# A nanobody interface with a DVUA0089 family protein

The starting design is a 123-residue nanobody directed at a DVUA0089 family protein from Massilia sp. SGZ-792. All structures and outcomes described here are computed, and none has been checked by experiment. Residues are numbered sequentially along each chain, not by an antibody numbering scheme.

Target sequence: MKTALSLLTALLLHASVNAQATYEQSFNGHLELHNQVEYHTIPIYSGRGNLRVWTDSYTSAASFDPVITLWHNGARVAMSDDNQTVNPLYQHPRDAGLVLSALPLGTYVVTITAYPNFPLNNRIGGGFVYDAQTPVPIRGWCPPGAPGPVCRTDRHFSLHWTVQ

Starting design: QVQLQESGGGLVQAGGSLRLSCTTSGLTSSLKSLSWFRQAPGEEREFVGAINLIVGLLDYADSVKGRFTISRDNAKNTFYLQMNSLKTEDTAVYYCAANKLSGIKYAEYYDYWGQGTQVTVSS

Predicted complex (target, then binder):
Amino acid sequence: MKTALSLLTALLLHASVNAQATYEQSFNGHLELHNQVEYHTIPIYSGRGNLRVWTDSYTSAASFDPVITLWHNGARVAMSDDNQTVNPLYQHPRDAGLVLSALPLGTYVVTITAYPNFPLNNRIGGGFVYDAQTPVPIRGWCPPGAPGPVCRTDRHFSLHWTVQ
Amino acid sequence: QVQLQESGGGLVQAGGSLRLSCTTSGLTSSLKSLSWFRQAPGEEREFVGAINLIVGLLDYADSVKGRFTISRDNAKNTFYLQMNSLKTEDTAVYYCAANKLSGIKYAEYYDYWGQGTQVTVSS
Repeated sequence: MKTALSLLTALLLHASVNAQATYEQSFNGHLELHNQVEYHTIPIYSGRGNLRVWTDSYTSAASFDPVITLWHNGARVAMSDDNQTVNPLYQHPRDAGLVLSALPLGTYVVTITAYPNFPLNNRIGGGFVYDAQTPVPIRGWCPPGAPGPVCRTDRHFSLHWTVQ
Repeated sequence: QVQLQESGGGLVQAGGSLRLSCTTSGLTSSLKSLSWFRQAPGEEREFVGAINLIVGLLDYADSVKGRFTISRDNAKNTFYLQMNSLKTEDTAVYYCAANKLSGIKYAEYYDYWGQGTQVTVSS
């Protein structure tokens, strides 16, 4: 997916407010393959460096279970597998979320992958657990789970963040 | 849509170097990766390397790591493959490809392809 902003996202920032201390962004898209990594940039150029990042697209066992990782200058800042506390009215327990404060200014990257495709190490260039696997379409992918494999058919993700 | 055109192929002796170019045009804003693939006679297309257009990360097939380098010139909409220490097994038609997905090493997931440029490495 081109990172097209949905018509329901927060008000689009005009050029004069791109350095605005507080803003919100939303993206909708699809992971097509179990080993796909989705990348989005998060500019933090002013303000307190407070960041909330979350998914709210896990709606059933058919949904892939999102993992988000936040990166800065190629280094892992934080990772979330299951955290519904960022925007709990809309999140499921299997959704991901991060709340961070006092971040240094700069451009951050958030990655979205399908559980359990975690980063291999603390560098973004170090890759992810499934990088060497032959791709499997999310539709019909049945990763291990408890009490047994959980088959996915829903490729959709929605990703949100706020910067203060 | 997206148009891709390779150039720079030719004949080179083993141990030599060659630089391939791929110019891109059209509606390129949706692309997430640019990749090189190659196809030797009688073989399937093989991933050579890619650049992630969102974050600039480079990825290479193991067979070419340390010998091949990918770079870009955004002002010229040109994507390069610098091939050093060439071996006879590098002989192939080289293709530039573009994709709306990132991290994908399989040819069937690429929608946009150039026509290819021949590289021949003699012993």

In the binder's CDR1, Lys32 forms a salt bridge with target Glu38. In CDR2, Asn52, Ile54 and Val55 gather around target Tyr39, with Val55 also reaching Val109, while Leu57 rests on the target's helical Ile124 and Gly125.

CDR3 lies mostly against target loops. Its Leu101 meets Glu32 and Gln36, and its Ser102 touches Tyr39 and hydrogen-bonds to the Val37 backbone. Further along CDR3, Ile104 contacts target Leu33, Tyr106 covers Thr134 and Pro135, and Tyr109 spans Leu33 and Pro135. Substitutions are always in the binder, and each candidate is built from and compared with the running best.

## The surface around target Tyr39

What S33E + G103H does to predicted binding is strengthen it greatly. Binder Gly103 has no steady target contact, whereas His103 lies against target Val37 and Asp131 and hydrogen-bonds to Tyr39 and Asp131. The pose shifts, and binder Ile104 gains contact with target Asn35 and Gln36. Position 33 in CDR1 makes no lasting contact as either serine or glutamate. The histidine, a ring that can both pack and hydrogen-bond, is the likelier contributor, although the pair is not separated. This candidate becomes the running best.

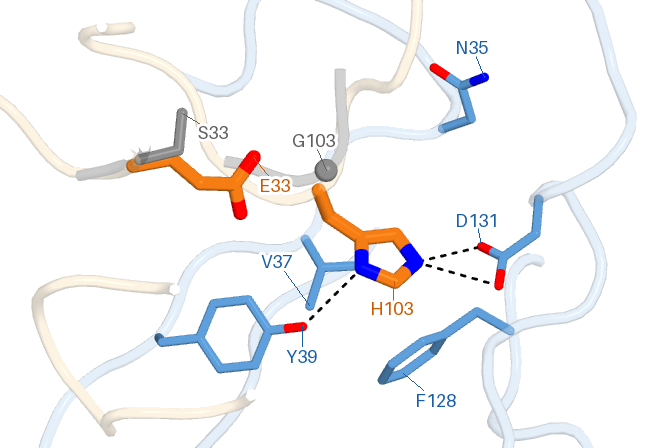
G103H and S33E are shown with target Val37, Tyr39, Phe128 and Asp131, with old side chains in gray, new ones in orange and target residues in blue. Dashes in these pictures mark polar contacts in a single prediction; some don't hold up in repeat predictions, and the text doesn't count them.

The predicted effect of V55L + I104V is strongly unfavorable. The candidate has no reliable placement on the target, so its contacts cannot be read. Leucine moves the branch point of the side chain facing target Tyr39 and Val109, and valine shortens the one against Leu33, Asn35 and Gln36. Either could spoil a close fit, and neither is kept.

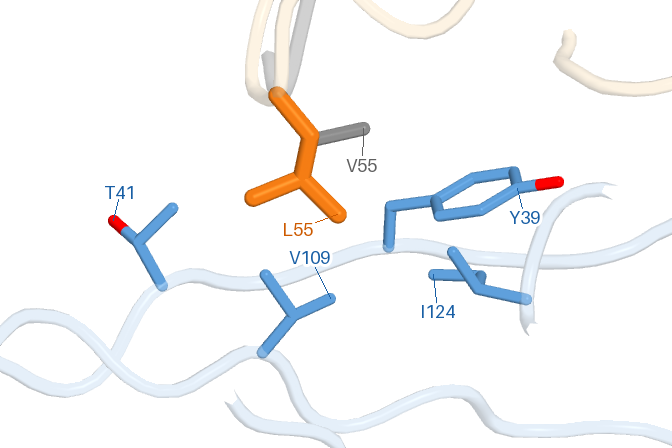
V55L is laid onto the earlier pose beside target Tyr39, Thr41, Val109 and Ile124.

H103G + K105R is expected to weaken the complex greatly. No dependable pose emerges. Glycine removes the ring that hydrogen-bonds to target Tyr39 and Asp131, while the arginine replaces a CDR3 lysine with no steady contact. Losing the histidine is the more plausible cause, and the running best stands.

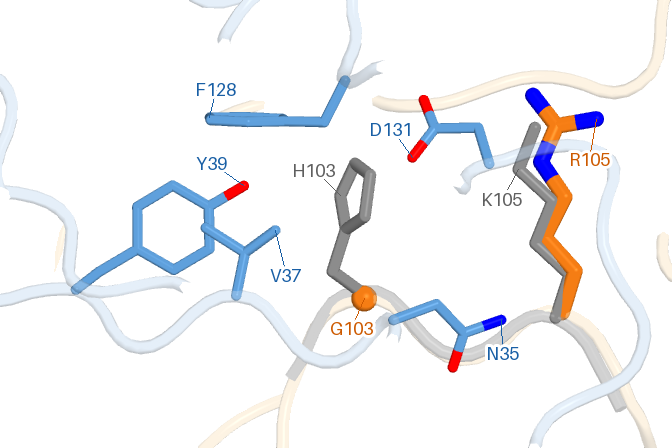
H103G and K105R are overlaid on the earlier pose near target Val37, Tyr39 and Asp131.

The V55I + H103G variant is predicted to bind much less strongly. Its position on the target is also uncertain. Isoleucine adds only one carbon to the valine facing target Tyr39 and Val109. The recurrence of H103G with a different partner points toward the missing histidine, and the candidate is set aside.

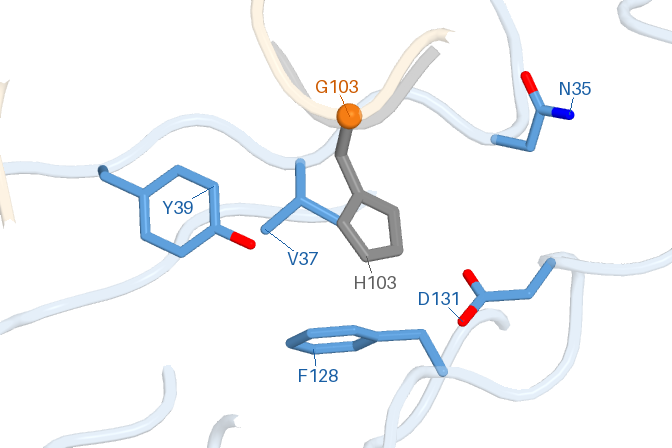
H103G is placed on the earlier pose among target Val37, Tyr39, Phe128 and Asp131.

## The Pro135 loop and the Val109 strand

With I104G + Y106P, predicted affinity falls sharply. No trustworthy pose is found. Glycine strips away the side chain against target Leu33, Asn35 and Gln36. Proline replaces a tyrosine that, in the running best, covers Thr134 and Pro135 and hydrogen-bonds to the Gln133 backbone. Adding both a flexible and a constrained residue may also distort CDR3. Both are discarded.

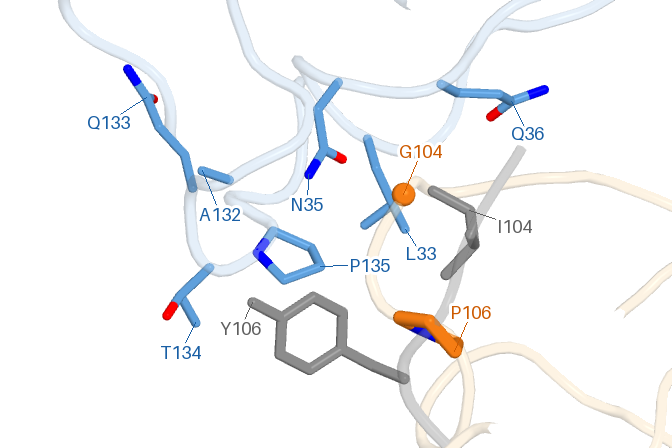
I104G and Y106P are superimposed on the earlier pose with target Leu33, Asn35, Gln36 and Gln133 through Pro135.

What V55I + Y106T does to modelled binding is strengthen it. Binder Ile55 keeps the valine's contacts with target Tyr39 and Val109, and may fill that hydrophobic spot better while remaining beta-branched. Binder Thr106 retains Pro135 but gives up Thr134 and the hydrogen bond to Gln133, so the contacts alone do not explain the gain. Both substitutions are carried forward. The tolerance of Ile55 here also supports attributing the V55I + H103G result to the glycine.

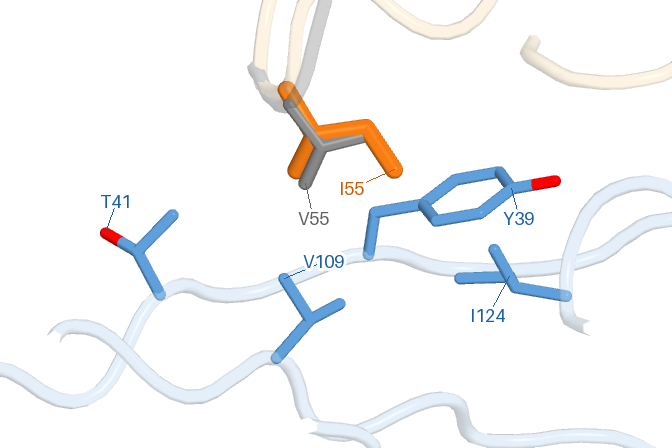
V55I is shown beside target Tyr39, Thr41, Val109 and Ile124.

The computed effect of I55F + T106M on binding is highly unfavorable. The candidate cannot be placed with confidence. A rigid phenyl ring may be too bulky beside target Tyr39 and Val109, and methionine puts a long, flexible chain where threonine meets Pro135. Their effects cannot be separated, and Ile55 and Thr106 remain.

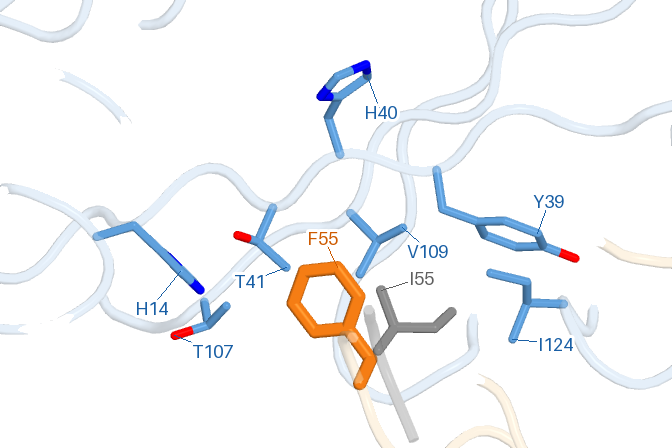
I55F is laid onto the earlier pose near target Tyr39, Thr41, Val109 and Ile124.

## CDR3 along target Glu32 to Tyr39 and the prolines

S102D + Y109G is expected to leave the complex much weaker. The pose is unresolved. Aspartate replaces the small serine against target Tyr39 and brings a negative charge near Glu38, which may repel it. Glycine removes the ring spanning target Leu33 and Pro135. Neither substitution is adopted.

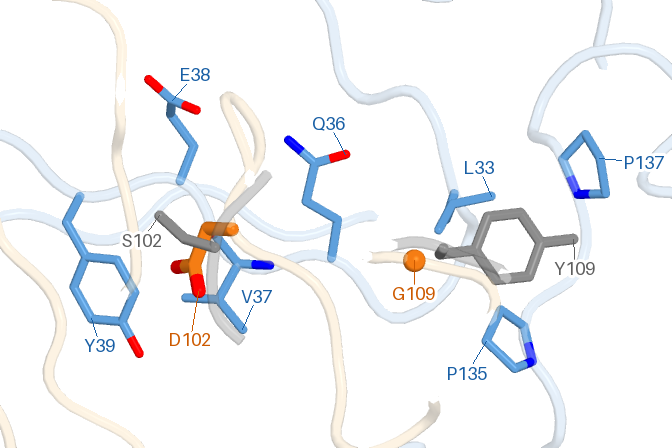
S102D and Y109G are overlaid on the earlier pose with target Leu33, Glu38, Tyr39 and Pro135.

The N99Q + Y109W variant is predicted to bind more strongly. Binder Trp109 preserves the tyrosine's contacts with target Leu33 and Pro135 and extends to Pro137. Proline rings pack well against aromatic faces, so the broader indole is a reasonable explanation. Position 99 in CDR3 has no steady contact before or after, though an indirect contribution is possible. The candidate becomes the running best.

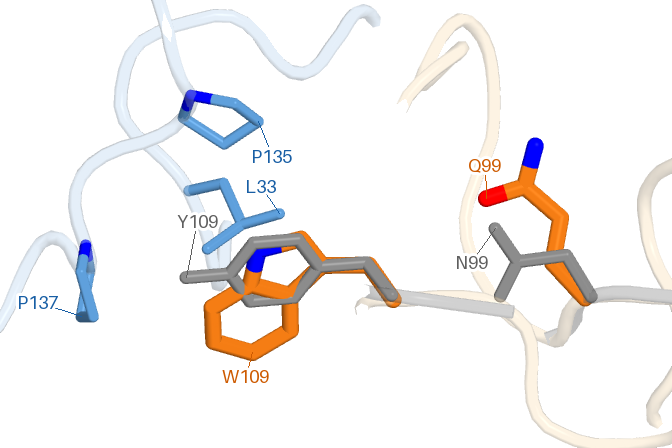
Y109W and N99Q are shown with target Leu33, Pro135 and Pro137.

L101M + T106I lowers predicted affinity substantially. Binder Met101 touches target Glu32, Leu33 and Gln36 as the leucine does, and Ile106 still meets Pro135. Elsewhere, binder Asn52 loses contact with target Tyr39. That change hints at altered seating but hardly accounts for so large a drop. The running best is unchanged.

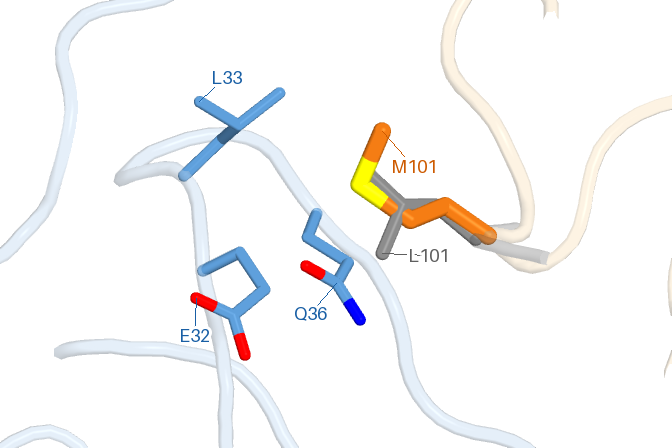
L101M is shown against target Glu32, Leu33 and Gln36.

What S102Y + T106M does to predicted binding is weaken it greatly. Binder Tyr102 adds target Glu38 to the serine's contact with Tyr39, and Met106 stays on Pro135. However, binder Lys32 loses its salt bridge to Glu38, and binder Asn52 and Leu57 lose contact with Tyr39. The large ring appears to crowd CDR1 and CDR2 away from their partners, although the methionine may contribute. The pair is dropped.

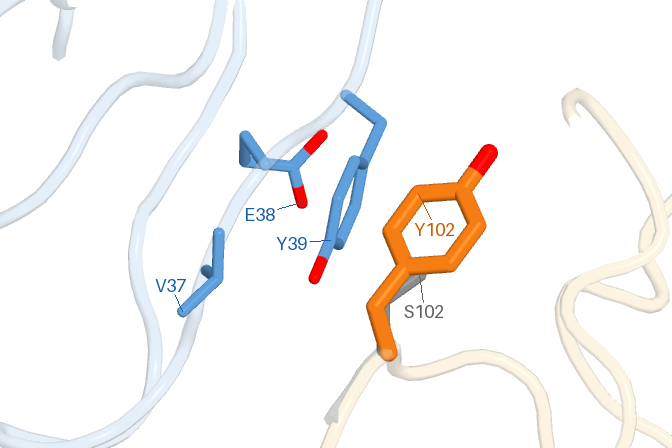
S102Y is shown beside target Val37, Glu38 and Tyr39.

The modelled effect of L101M + I104F is strongly unfavorable. No reliable binding mode emerges. Both positions normally contact target Leu33 and Gln36, and a flexible methionine together with a bulky phenylalanine may fit that loop less well than the branched originals. Binder Leu101 and Ile104 are retained.

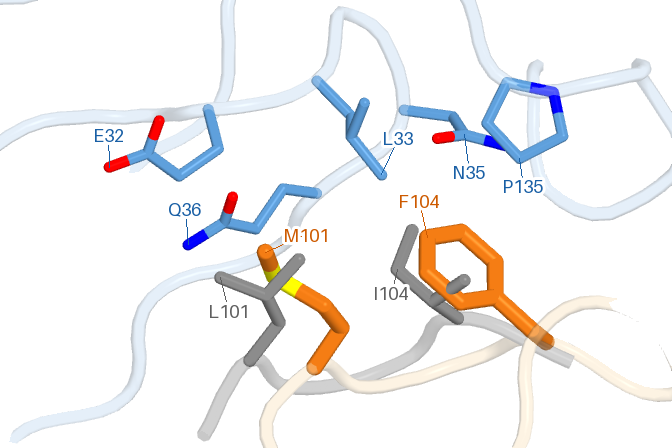
I104F and L101M are shown with target Glu32, Leu33, Asn35, Gln36 and Pro135.

S102N + W109L is expected to weaken the complex considerably. Binder Asn102 still touches target Tyr39, but Leu109 keeps only Pro135, relinquishing Leu33 and Pro137. Binder Leu101 also loses target Gln36. Leucine seems too small to bridge the patch that tryptophan covers, and the larger asparagine may disturb neighboring Leu101. Neither is carried forward.

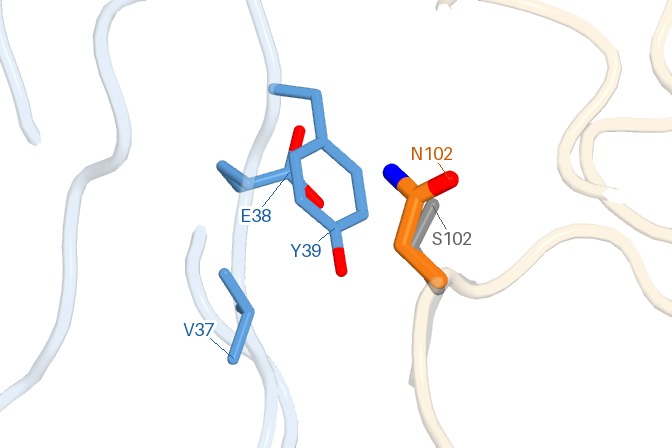
S102N is shown next to target Val37, Glu38 and Tyr39.

The L101F + S102I variant is predicted to bind far less strongly. Its placement is too uncertain to assign contacts. The substitutions enlarge adjacent side chains, one facing target Glu32, Leu33 and Gln36 and the other facing Tyr39, so crowding is a plausible cause. The running best stays in place.

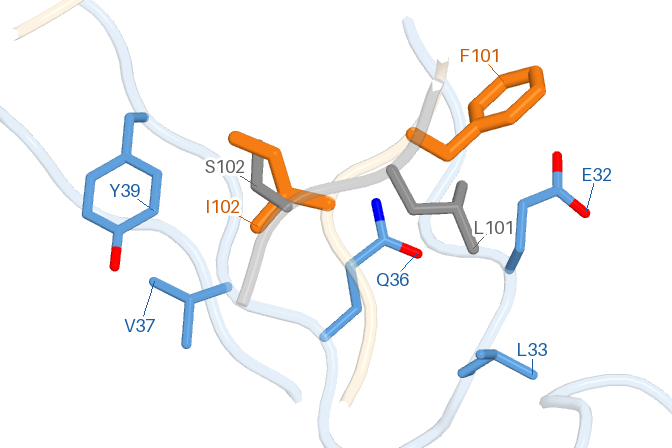
L101F and S102I are superimposed on the earlier pose with target Glu32, Leu33, Gln36 and Tyr39.

With H103G + T106Y, computed affinity drops steeply. In the running best, binder His103 packs against target Val37, Phe128 and Asp131 and hydrogen-bonds to Tyr39 and Asp131; Gly103 keeps none of this. Binder Tyr106 reaches target Gln133 and Thr134 as well as Pro135, and binder Ser102 gains a backbone-to-backbone hydrogen bond with target Val37. These additions apparently fail to replace the histidine, and the candidate is not retained.

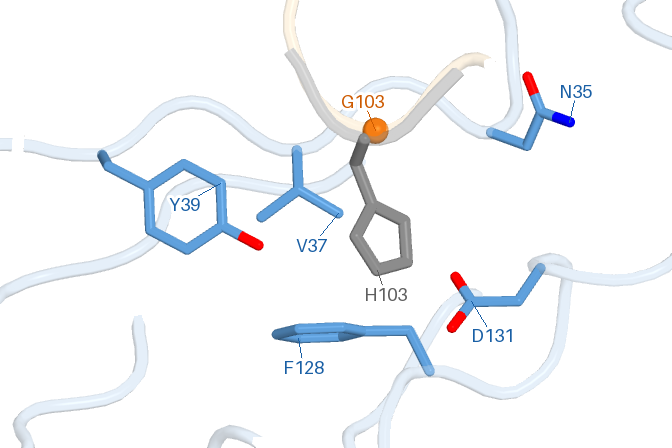
H103G is shown among target Val37, Tyr39, Phe128 and Asp131.

## The complete interface

The best design overall carries S33E + V55I + N99Q + G103H + Y106T + Y109W. It is predicted to bind far more strongly than the starting design, and its interface is modelled with confidence.

Final design: QVQLQESGGGLVQAGGSLRLSCTTSGLTSSLKELSWFRQAPGEEREFVGAINLIIGLLDYADSVKGRFTISRDNAKNTFYLQMNSLKTEDTAVYYCAAQKLSHIKTAEWYDYWGQGTQVTVSS

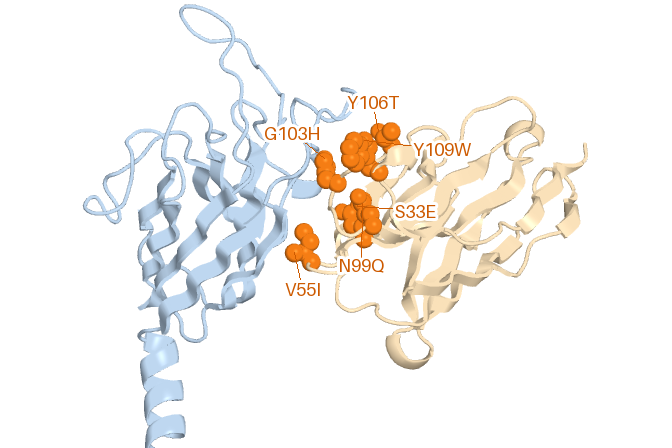
The whole final complex is shown with the target in pale blue, the binder in pale orange and side chains that differ from the start as orange spheres.

The predictions favor a binder that surrounds target Tyr39 and covers the neighboring loops, although the paired substitutions make each residue's role an inference. The best-supported feature is histidine at binder position 103, hydrogen-bonding to target Tyr39 and Asp131. A broad aromatic at 109, preferably tryptophan, suits target Leu33, Pro135 and Pro137. Branched aliphatic residues suit the other packing sites: Ile55 against target Tyr39 and Val109, and Leu101 and Ile104 against the Leu33 loop. A small serine at 102 appears to leave room for binder Lys32 to pair with target Glu38 and for binder Asn52, Ile54 and Leu57 to meet Tyr39. A compact threonine suffices at 106.

The predictions disfavor candidates with glycine at binder positions 103, 104 or 109, leucine at 109, anything larger than serine at 102, or phenylalanine at 55, 101 or 104. The same holds for those with methionine at 101 or 106. An added local contact is not enough if the rest of the interface loosens.